# Interface swaps in a minibinder against an Arm DNA-binding domain

The target was an Arm DNA-binding domain-containing protein from Bacteroidota, and the sequence used may represent a single domain of it. The binding site comprised an exposed strand edge and an adjoining helical face, with hydrophobic side chains between them and basic residues around the rim.

Target sequence: MKTQNCTFGVIFYLKKQKTTAEGKAPIYARVTADGKCTEISVKRSVAVSGWDAKKGLAKGSCEETAGLNRFLARFKAKIIAPTKNWYCREVR

Starting minibinder, 85 residues: ESEEEEEIRAILAIAAIAILALNPRIKSIEIDVEPVPGGPRITVRATAPDGVVEGSANVPGEPPSPRTRRRLRRALRRLLRRLLQ

Co-folded model of the target and the binder:
Amino acid sequence: MKTQNCTFGVIFYLKKQKTTAEGKAPIYARVTADGKCTEISVKRSVAVSGWDAKKGLAKGSCEETAGLNRFLARFKAKIIAPTKNWYCREVR
Amino acid sequence: ESEEEEEIRAILAIAAIAILALNPRIKSIEIDVEPVPGGPRITVRATAPDGVVEGSANVPGEPPSPRTRRRLRRALRRLLRRLLQ
Repeated sequence: MKTQNCTFGVIFYLKKQKTTAEGKAPIYARVTADGKCTEISVKRSVAVSGWDAKKGLAKGSCEETAGLNRFLARFKAKIIAPTKNWYCREVR
Repeated sequence: ESEEEEEIRAILAIAAIAILALNPRIKSIEIDVEPVPGGPRITVRATAPDGVVEGSANVPGEPPSPRTRRRLRRALRRLLRRLLQ
């Protein structure tokens, strides 16, 4: 029986330590599994004022924001789908 | 960035989680990927109880393929093994 404590998640956050003079910060993905994490740049930046930290995505509905949020969703999906099945089956 | 570079980042994130699961000494891994002539350069910062180690390795540049996942995972594992002894 699979346990209830197989945790796996992907979130996006800004590395605010690298904020430019123009107020943009690079976006990173944090992948967590059972209390351990790995972090990787998604090679995109966004204005800190235009980021929704609670949702882990860019604010607003303009075309540029929508494109960024679609990219983030696509990147997250590339990690979640193959890893969730693999991780719970092979590591546990 | 290109679709190929995006795929490489996703593969490395998956490989890193697998390595973390099998190496209880490693607390976290941060990965950066730079496109350079000849193939991507992977930079890794790993946090362990002994401290933080950082290193880089180059992987031959080839289009993503079924073998790409194994090659990138193997390269990342080899780099981490070298850094952590």

All structures and binding changes described here were computed predictions, and none was measured.

In the starting model, the binder's first helix lay along target F71, F75, I79, W86 and Y87, while its first strand paired with the target backbone at C37 and E39. Each variant carried two swaps in the parent sequence, meaning the best binder design up to that point.

## The first helix and the paired strand

E1->R with E30->D was predicted to bind far more weakly than the parent sequence. Binder E1 had rested against target K43 and formed a salt bridge with R44, while binder E30 had paired with target K15 close to the like-charged E39. The variant could not be placed reliably on the target. An arginine facing two basic residues may have been repelled, although the shorter acid at position 30 could also have contributed.

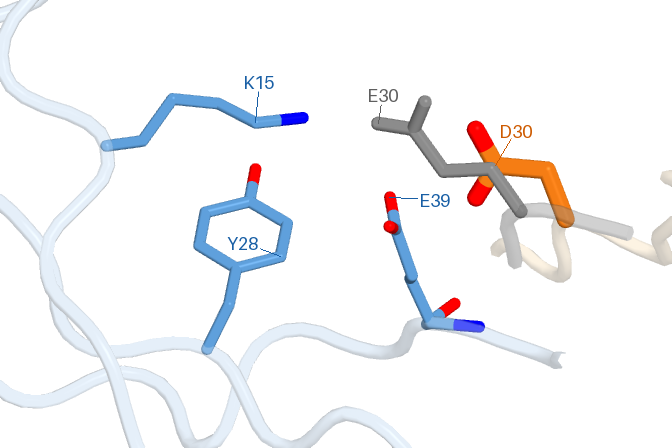
The E30->D swap near target K15, Y28 and E39, with the old side chain in gray, the new one in orange and target residues in blue. Throughout, dashed lines are the polar contacts of just the one model drawn; the text follows the consensus of the predictions, so the two can differ.

The binder bearing A10->Q and I14->K was modelled to engage the target less tightly than the parent sequence did. Binder position 10 shifted its contact from target K78 to I79, and position 14 left target I79 and P82 for W86. New hydrogen bonds from binder R9 to target S41 did not offset the change. Placing polar side chains along a largely hydrophobic face was a plausible cost.

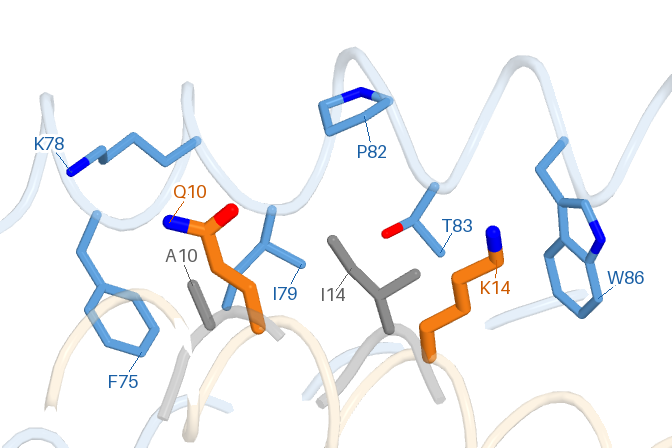
A10->Q and I14->K beside target F75, K78, I79, P82, T83 and W86.

Predicted binding with E6->R and E7->T worsened sharply. The two binder glutamates had formed salt bridges with target R74 and K78, respectively, and E6 had also touched target F71. No dependable complex emerged. The swaps removed both acids and brought a positive charge to a basic patch, which suggested an electrostatic penalty.

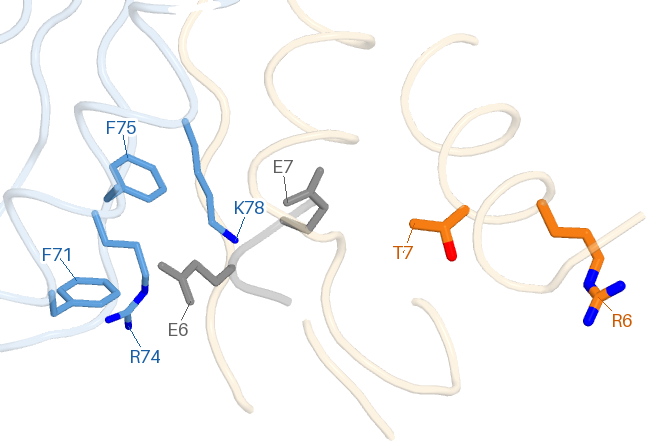
E6->R and E7->T laid onto the parent's pose, with target F71, R74, F75 and K78.

The variant with E1->S and I31->L was flagged as probably tighter in the prediction, and it became the parent sequence. Binder S1 gave up the glutamate's contacts with target K43 and R44. Binder L31, like the isoleucine before it, made a backbone hydrogen bond with target E39 and lay against I40. These contacts did not explain the gain, and neither swap could be credited alone, but the terminal salt bridge was evidently dispensable.

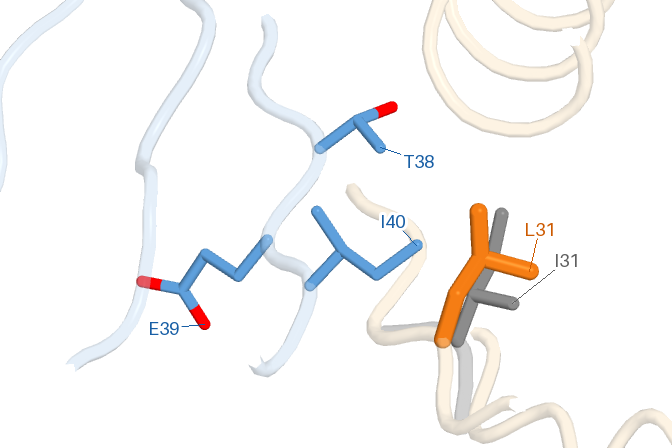
I31->L next to target T38, E39 and I40.

S2->Y with R9->Y gave much weaker computed binding than the new parent sequence, with no well-defined bound arrangement. Binder S2 had only grazed target R44, whereas binder R9 had stretched across target I40, K43 and F75. A rigid ring may have fitted that space less well than the flexible arginine, though the tyrosine at position 2 could have shared the blame.

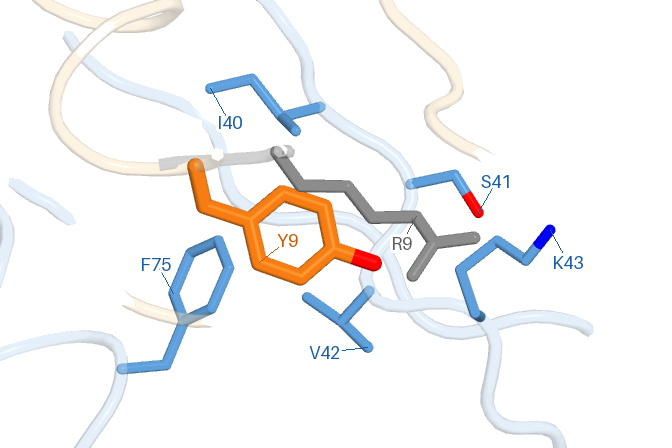
R9->Y among target I40, S41, V42, K43 and F75.

The binder bearing E6->M and E30->K was expected to engage the target about as tightly as the parent sequence, which was retained. Binder M6 exchanged a salt bridge to target R74 for packing against F71, R74, F75 and K78. Binder K30 lost the bridge to target K15 and leaned on E39. Either both swaps were nearly neutral, or a gain from one cancelled a loss from the other.

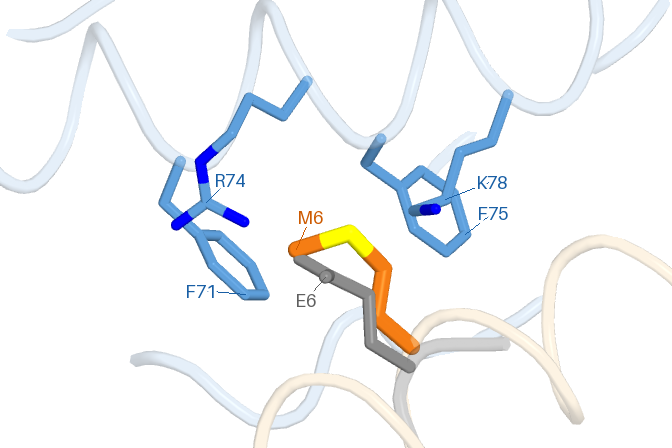
E6->M against target F71, R74, F75 and K78.

## The strand edge around target K36 to I40

Modelled binding with I26->R and S28->I deteriorated greatly. Binder I26, in the loop before the first strand, had hydrogen-bonded through its backbone to target K36, and binder S28 had touched target C37. The variant's position on the target was uncertain. A new positive charge near target K36, or extra bulk at the start of the strand, might have disturbed the pairing.

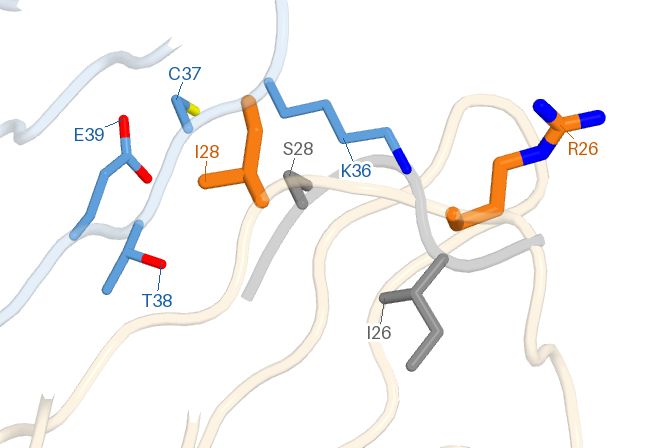
I26->R and S28->I superimposed on the parent's pose, with target K36, C37, T38 and E39.

L20->P with I29->V was flagged by the prediction as probably far looser than the parent sequence, and it yielded no trustworthy complex. Binder L20 had lain against target K36 and C37, with a backbone hydrogen bond to K36. Binder I29 had paired with the backbone of target C37 and E39. Proline lacks the amide hydrogen that a helix uses, making helix distortion a likely cause, although the valine was not tested separately.

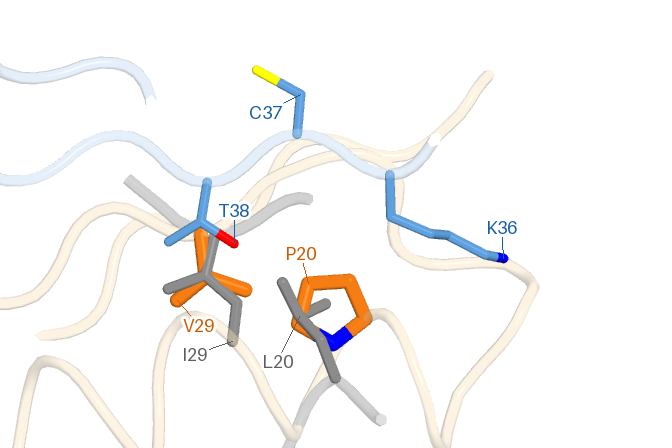
L20->P and I29->V near target K36, C37 and T38.

Against the parent sequence, L31->R with D32->N was predicted to be far weaker. Binder L31 had covered target I40, and binder D32 had formed a salt bridge with target K43. No reliable new contacts could be assigned, but putting a charge against a hydrophobic residue and removing an acid beside a lysine could both have been unfavorable.

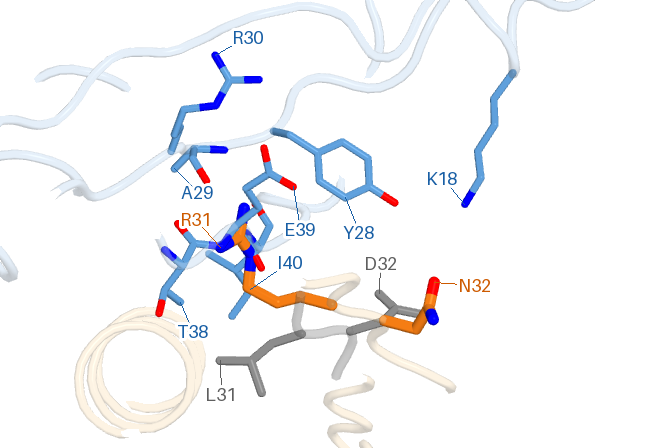
L31->R and D32->N laid onto the parent's pose, with target K18, Y28, A29, R30, T38, E39 and I40.

## The basic rim and the hydrophobic center

The binder bearing E6->M and E34->D was predicted to engage the target more tightly, and both swaps joined S1 and L31 in the parent sequence. Binder M6 again traded the salt bridge for packing on target F71, R74, F75 and K78, where aromatic rings and the aliphatic stems of basic residues could suit a flexible nonpolar chain. Binder D34 kept the bridge to target K43. Binder S2 also gained a hydrogen bond to target R44, and binder E3 a salt bridge to target K78. Since M6 had brought no net gain alongside K30, its partner swap appeared to matter: D34 may have helped, K30 may have hurt, or both.

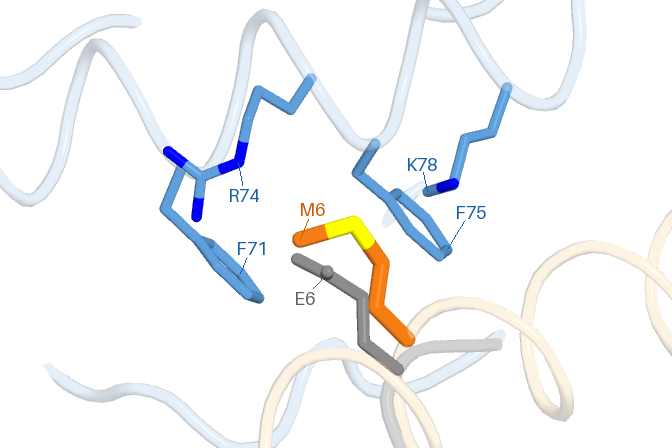
E6->M with target F71, R74, F75 and K78.

Computed binding with I17->M and K27->R held roughly level, and the swaps were not carried forward. Binder M17 preserved contacts with target V31, A33 and T38, adding T32 and C37 while losing Y87. Binder R27, like the lysine, only brushed target K36 and C37. The pocket around position 17 seemed able to accept either hydrophobic shape.

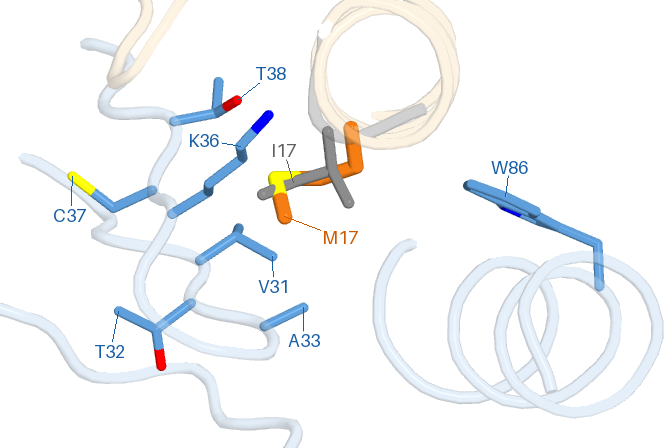
I17->M among target V31, T32, A33, K36, C37, T38 and W86.

E30->Q with L31->R was flagged as probably much looser than the parent sequence in the model, which found no convincing placement. Binder E30 had bridged to target K15 and touched Y28. Binder L31 had contacted target I40 and paired with the backbone of E39 and S41. This second large loss with R31 pointed to a need for a nonpolar residue there, though each case had also removed a neighboring acid.

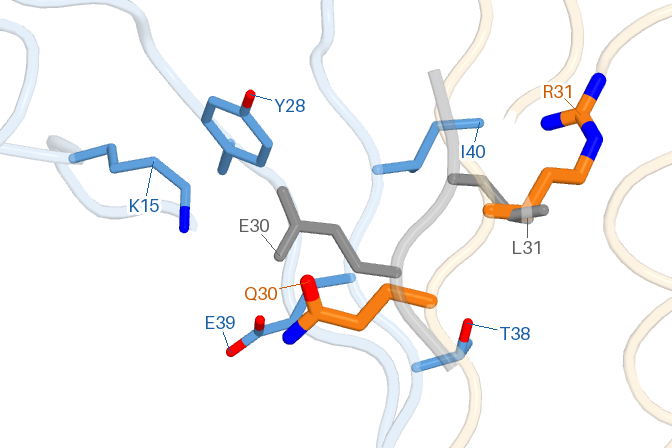
E30->Q and L31->R superimposed on the parent's pose, with target K15, Y28, T38, E39 and I40.

R9->H with I29->Y was computed to be far weaker than the parent sequence, and its binding mode was unresolved. Histidine may have been too short to reproduce the reach of binder R9 over target I40, K43 and F75. Tyrosine could equally have crowded the place where binder I29 had paired with target C37 and E39.

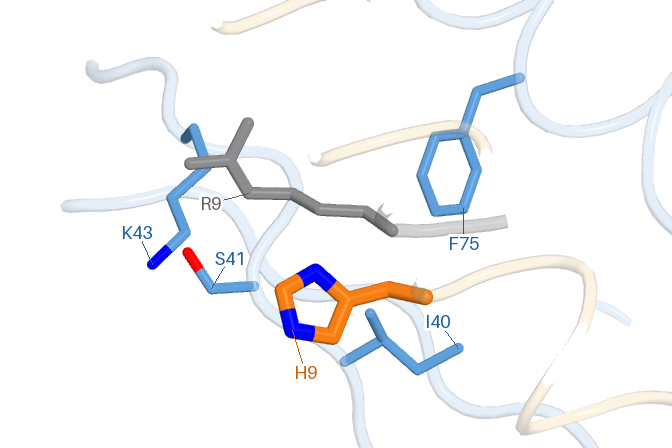
R9->H beside target I40, S41, K43 and F75.

The binder bearing M6->W and E7->Y was predicted to engage the target far less tightly than the parent sequence did, and it could not be positioned with confidence. Tryptophan may have been too bulky for the patch around target F71 and F75 that binder M6 had occupied. The tyrosine also removed the charge through which binder E7 had paired with target K78.

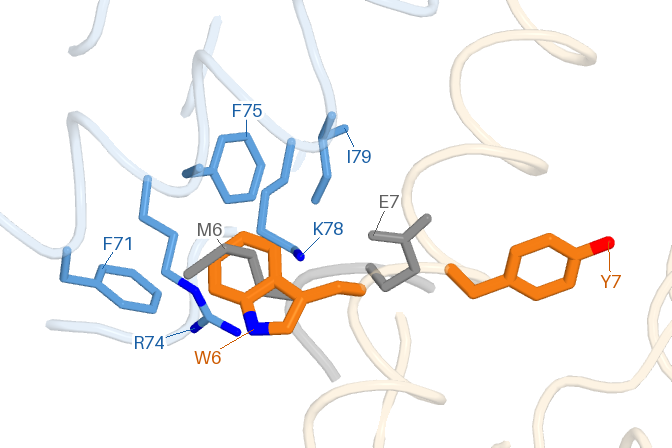
M6->W and E7->Y near target F71, R74, F75, K78 and I79.

Predicted binding with M6->I and D34->S worsened. Binder I6 touched the same target residues as methionine, while binder S34 lost the salt bridge and scarcely reached target K43. The hydrogen bond from binder S2 to target R44 also disappeared, although binder E5 now paired with that arginine. The lost acid or a poorer fit of the branched isoleucine in the helix could have been responsible.

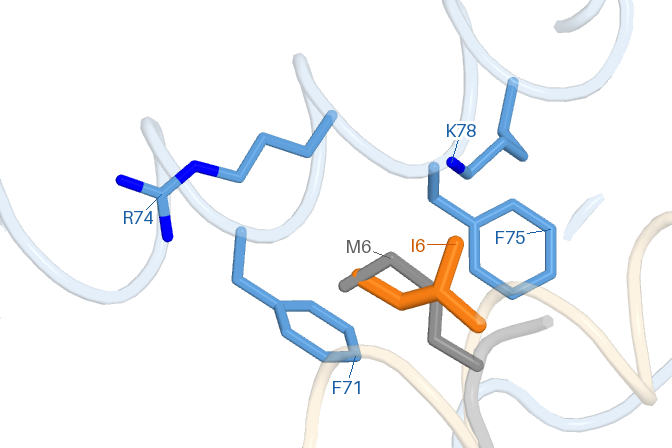
M6->I against target F71, R74, F75 and K78.

## The middle and far end of the first helix

A10->L with A13->G was flagged in the prediction as probably far looser than the parent sequence. Binder L10 reached target F75 and I79 in addition to K78, but binder R9 lost target F75 and binder I14 lost target I79. Binder G13 kept only faint contacts with target T38 and I40. Leucine may have displaced its neighbors, and glycine may have destabilized the helix.

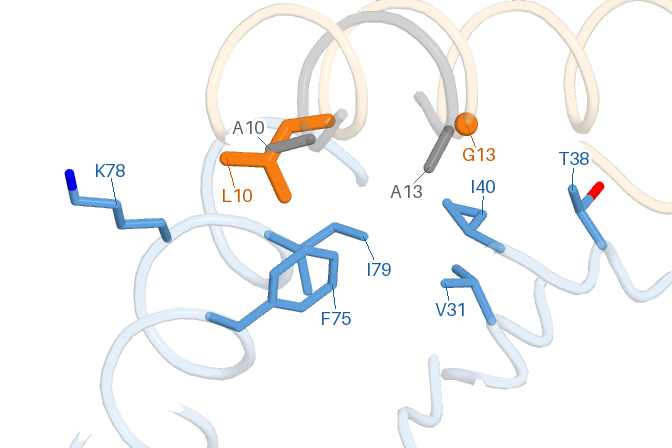
A10->L and A13->G with target V31, T38, I40, F75, K78 and I79.

Relative to the parent sequence, L20->Y with N23->E gave weaker modelled binding. Binder Y20 still lay against target K36 and C37, but a hydrogen bond to the C37 backbone replaced the one to K36. Binder E23 found no consistent partner, where asparagine had skimmed target K36. Binder I17 lost target T38 and binder A21 lost target V91, suggesting that this end of the helix had shifted.

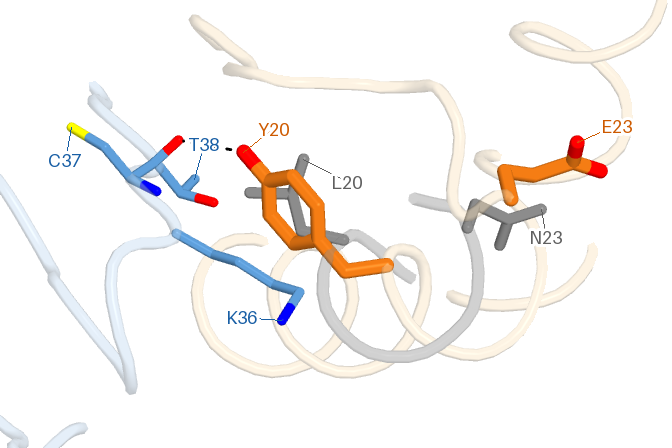
L20->Y and N23->E beside target K36, C37 and T38.

The binder bearing A10->V and D34->A was expected to engage the target about as tightly as the parent sequence, which stayed in place. Binder V10 added target F75 and I79 to its K78 contact without the neighboring packing losses seen in the leucine variant. Binder positions 32 and 34 both lost their salt bridges to target K43. Added packing may have balanced those losses, or the bridges may have contributed little.

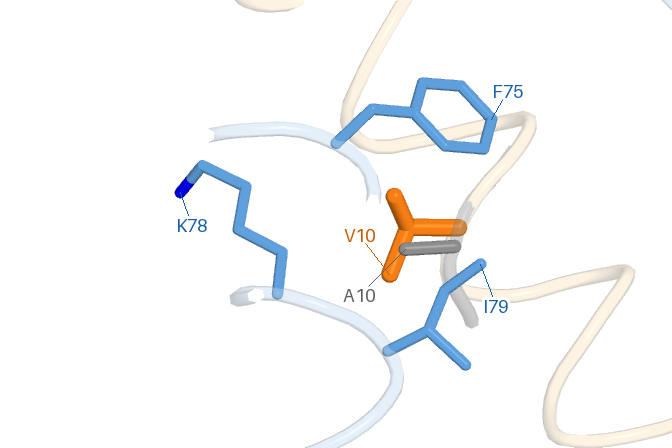
A10->V next to target F75, K78 and I79.

## The interface as a whole

The best design carried E1->S, E6->M, I31->L and E34->D. It was predicted to bind far better than the starting design, through a confidently modelled interface.

Final sequence: SSEEEMEIRAILAIAAIAILALNPRIKSIELDVDPVPGGPRITVRATAPDGVVEGSANVPGEPPSPRTRRRLRRALRRLLRRLLQ

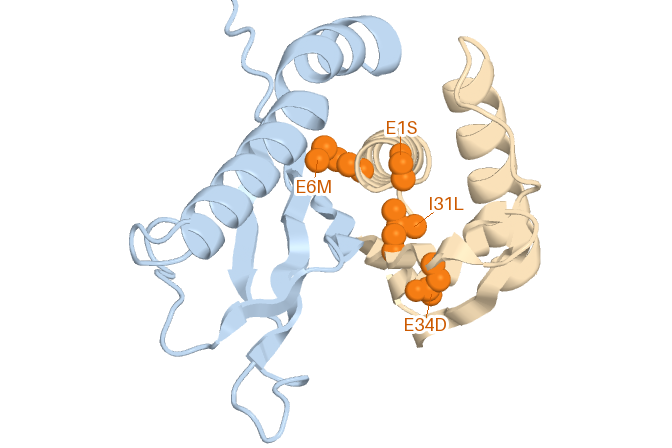
The whole final complex, with the target in pale blue, the binder in pale orange and the side chains that differ from the start as orange spheres.

Because swaps came in pairs, preferences at single positions remained inferences. Along the binder helix, the predictions favored methionine at position 6 against target F71 and F75, arginine at 9 across target I40, and small nonpolar residues at 10 and 13. Aliphatic side chains at binder positions 14, 17 and 20 covered target I79, V31 and C37, respectively. Valine at 10 and methionine at 17 appeared tolerable.

On the binder strand, the predictions favored isoleucine at 29 and leucine at 31, with backbone pairing along target C37 to S41. Acids at binder positions 3, 7, 30, 32 and 34 complemented target K78, K15 and K43, although not every salt bridge was essential. They disfavored variants with arginine at binder positions 1, 6, 26 or 31, aromatic rings at 6, 7, 9, 20 or 29, polar residues at 10 and 14, or proline or glycine within the contacting helix.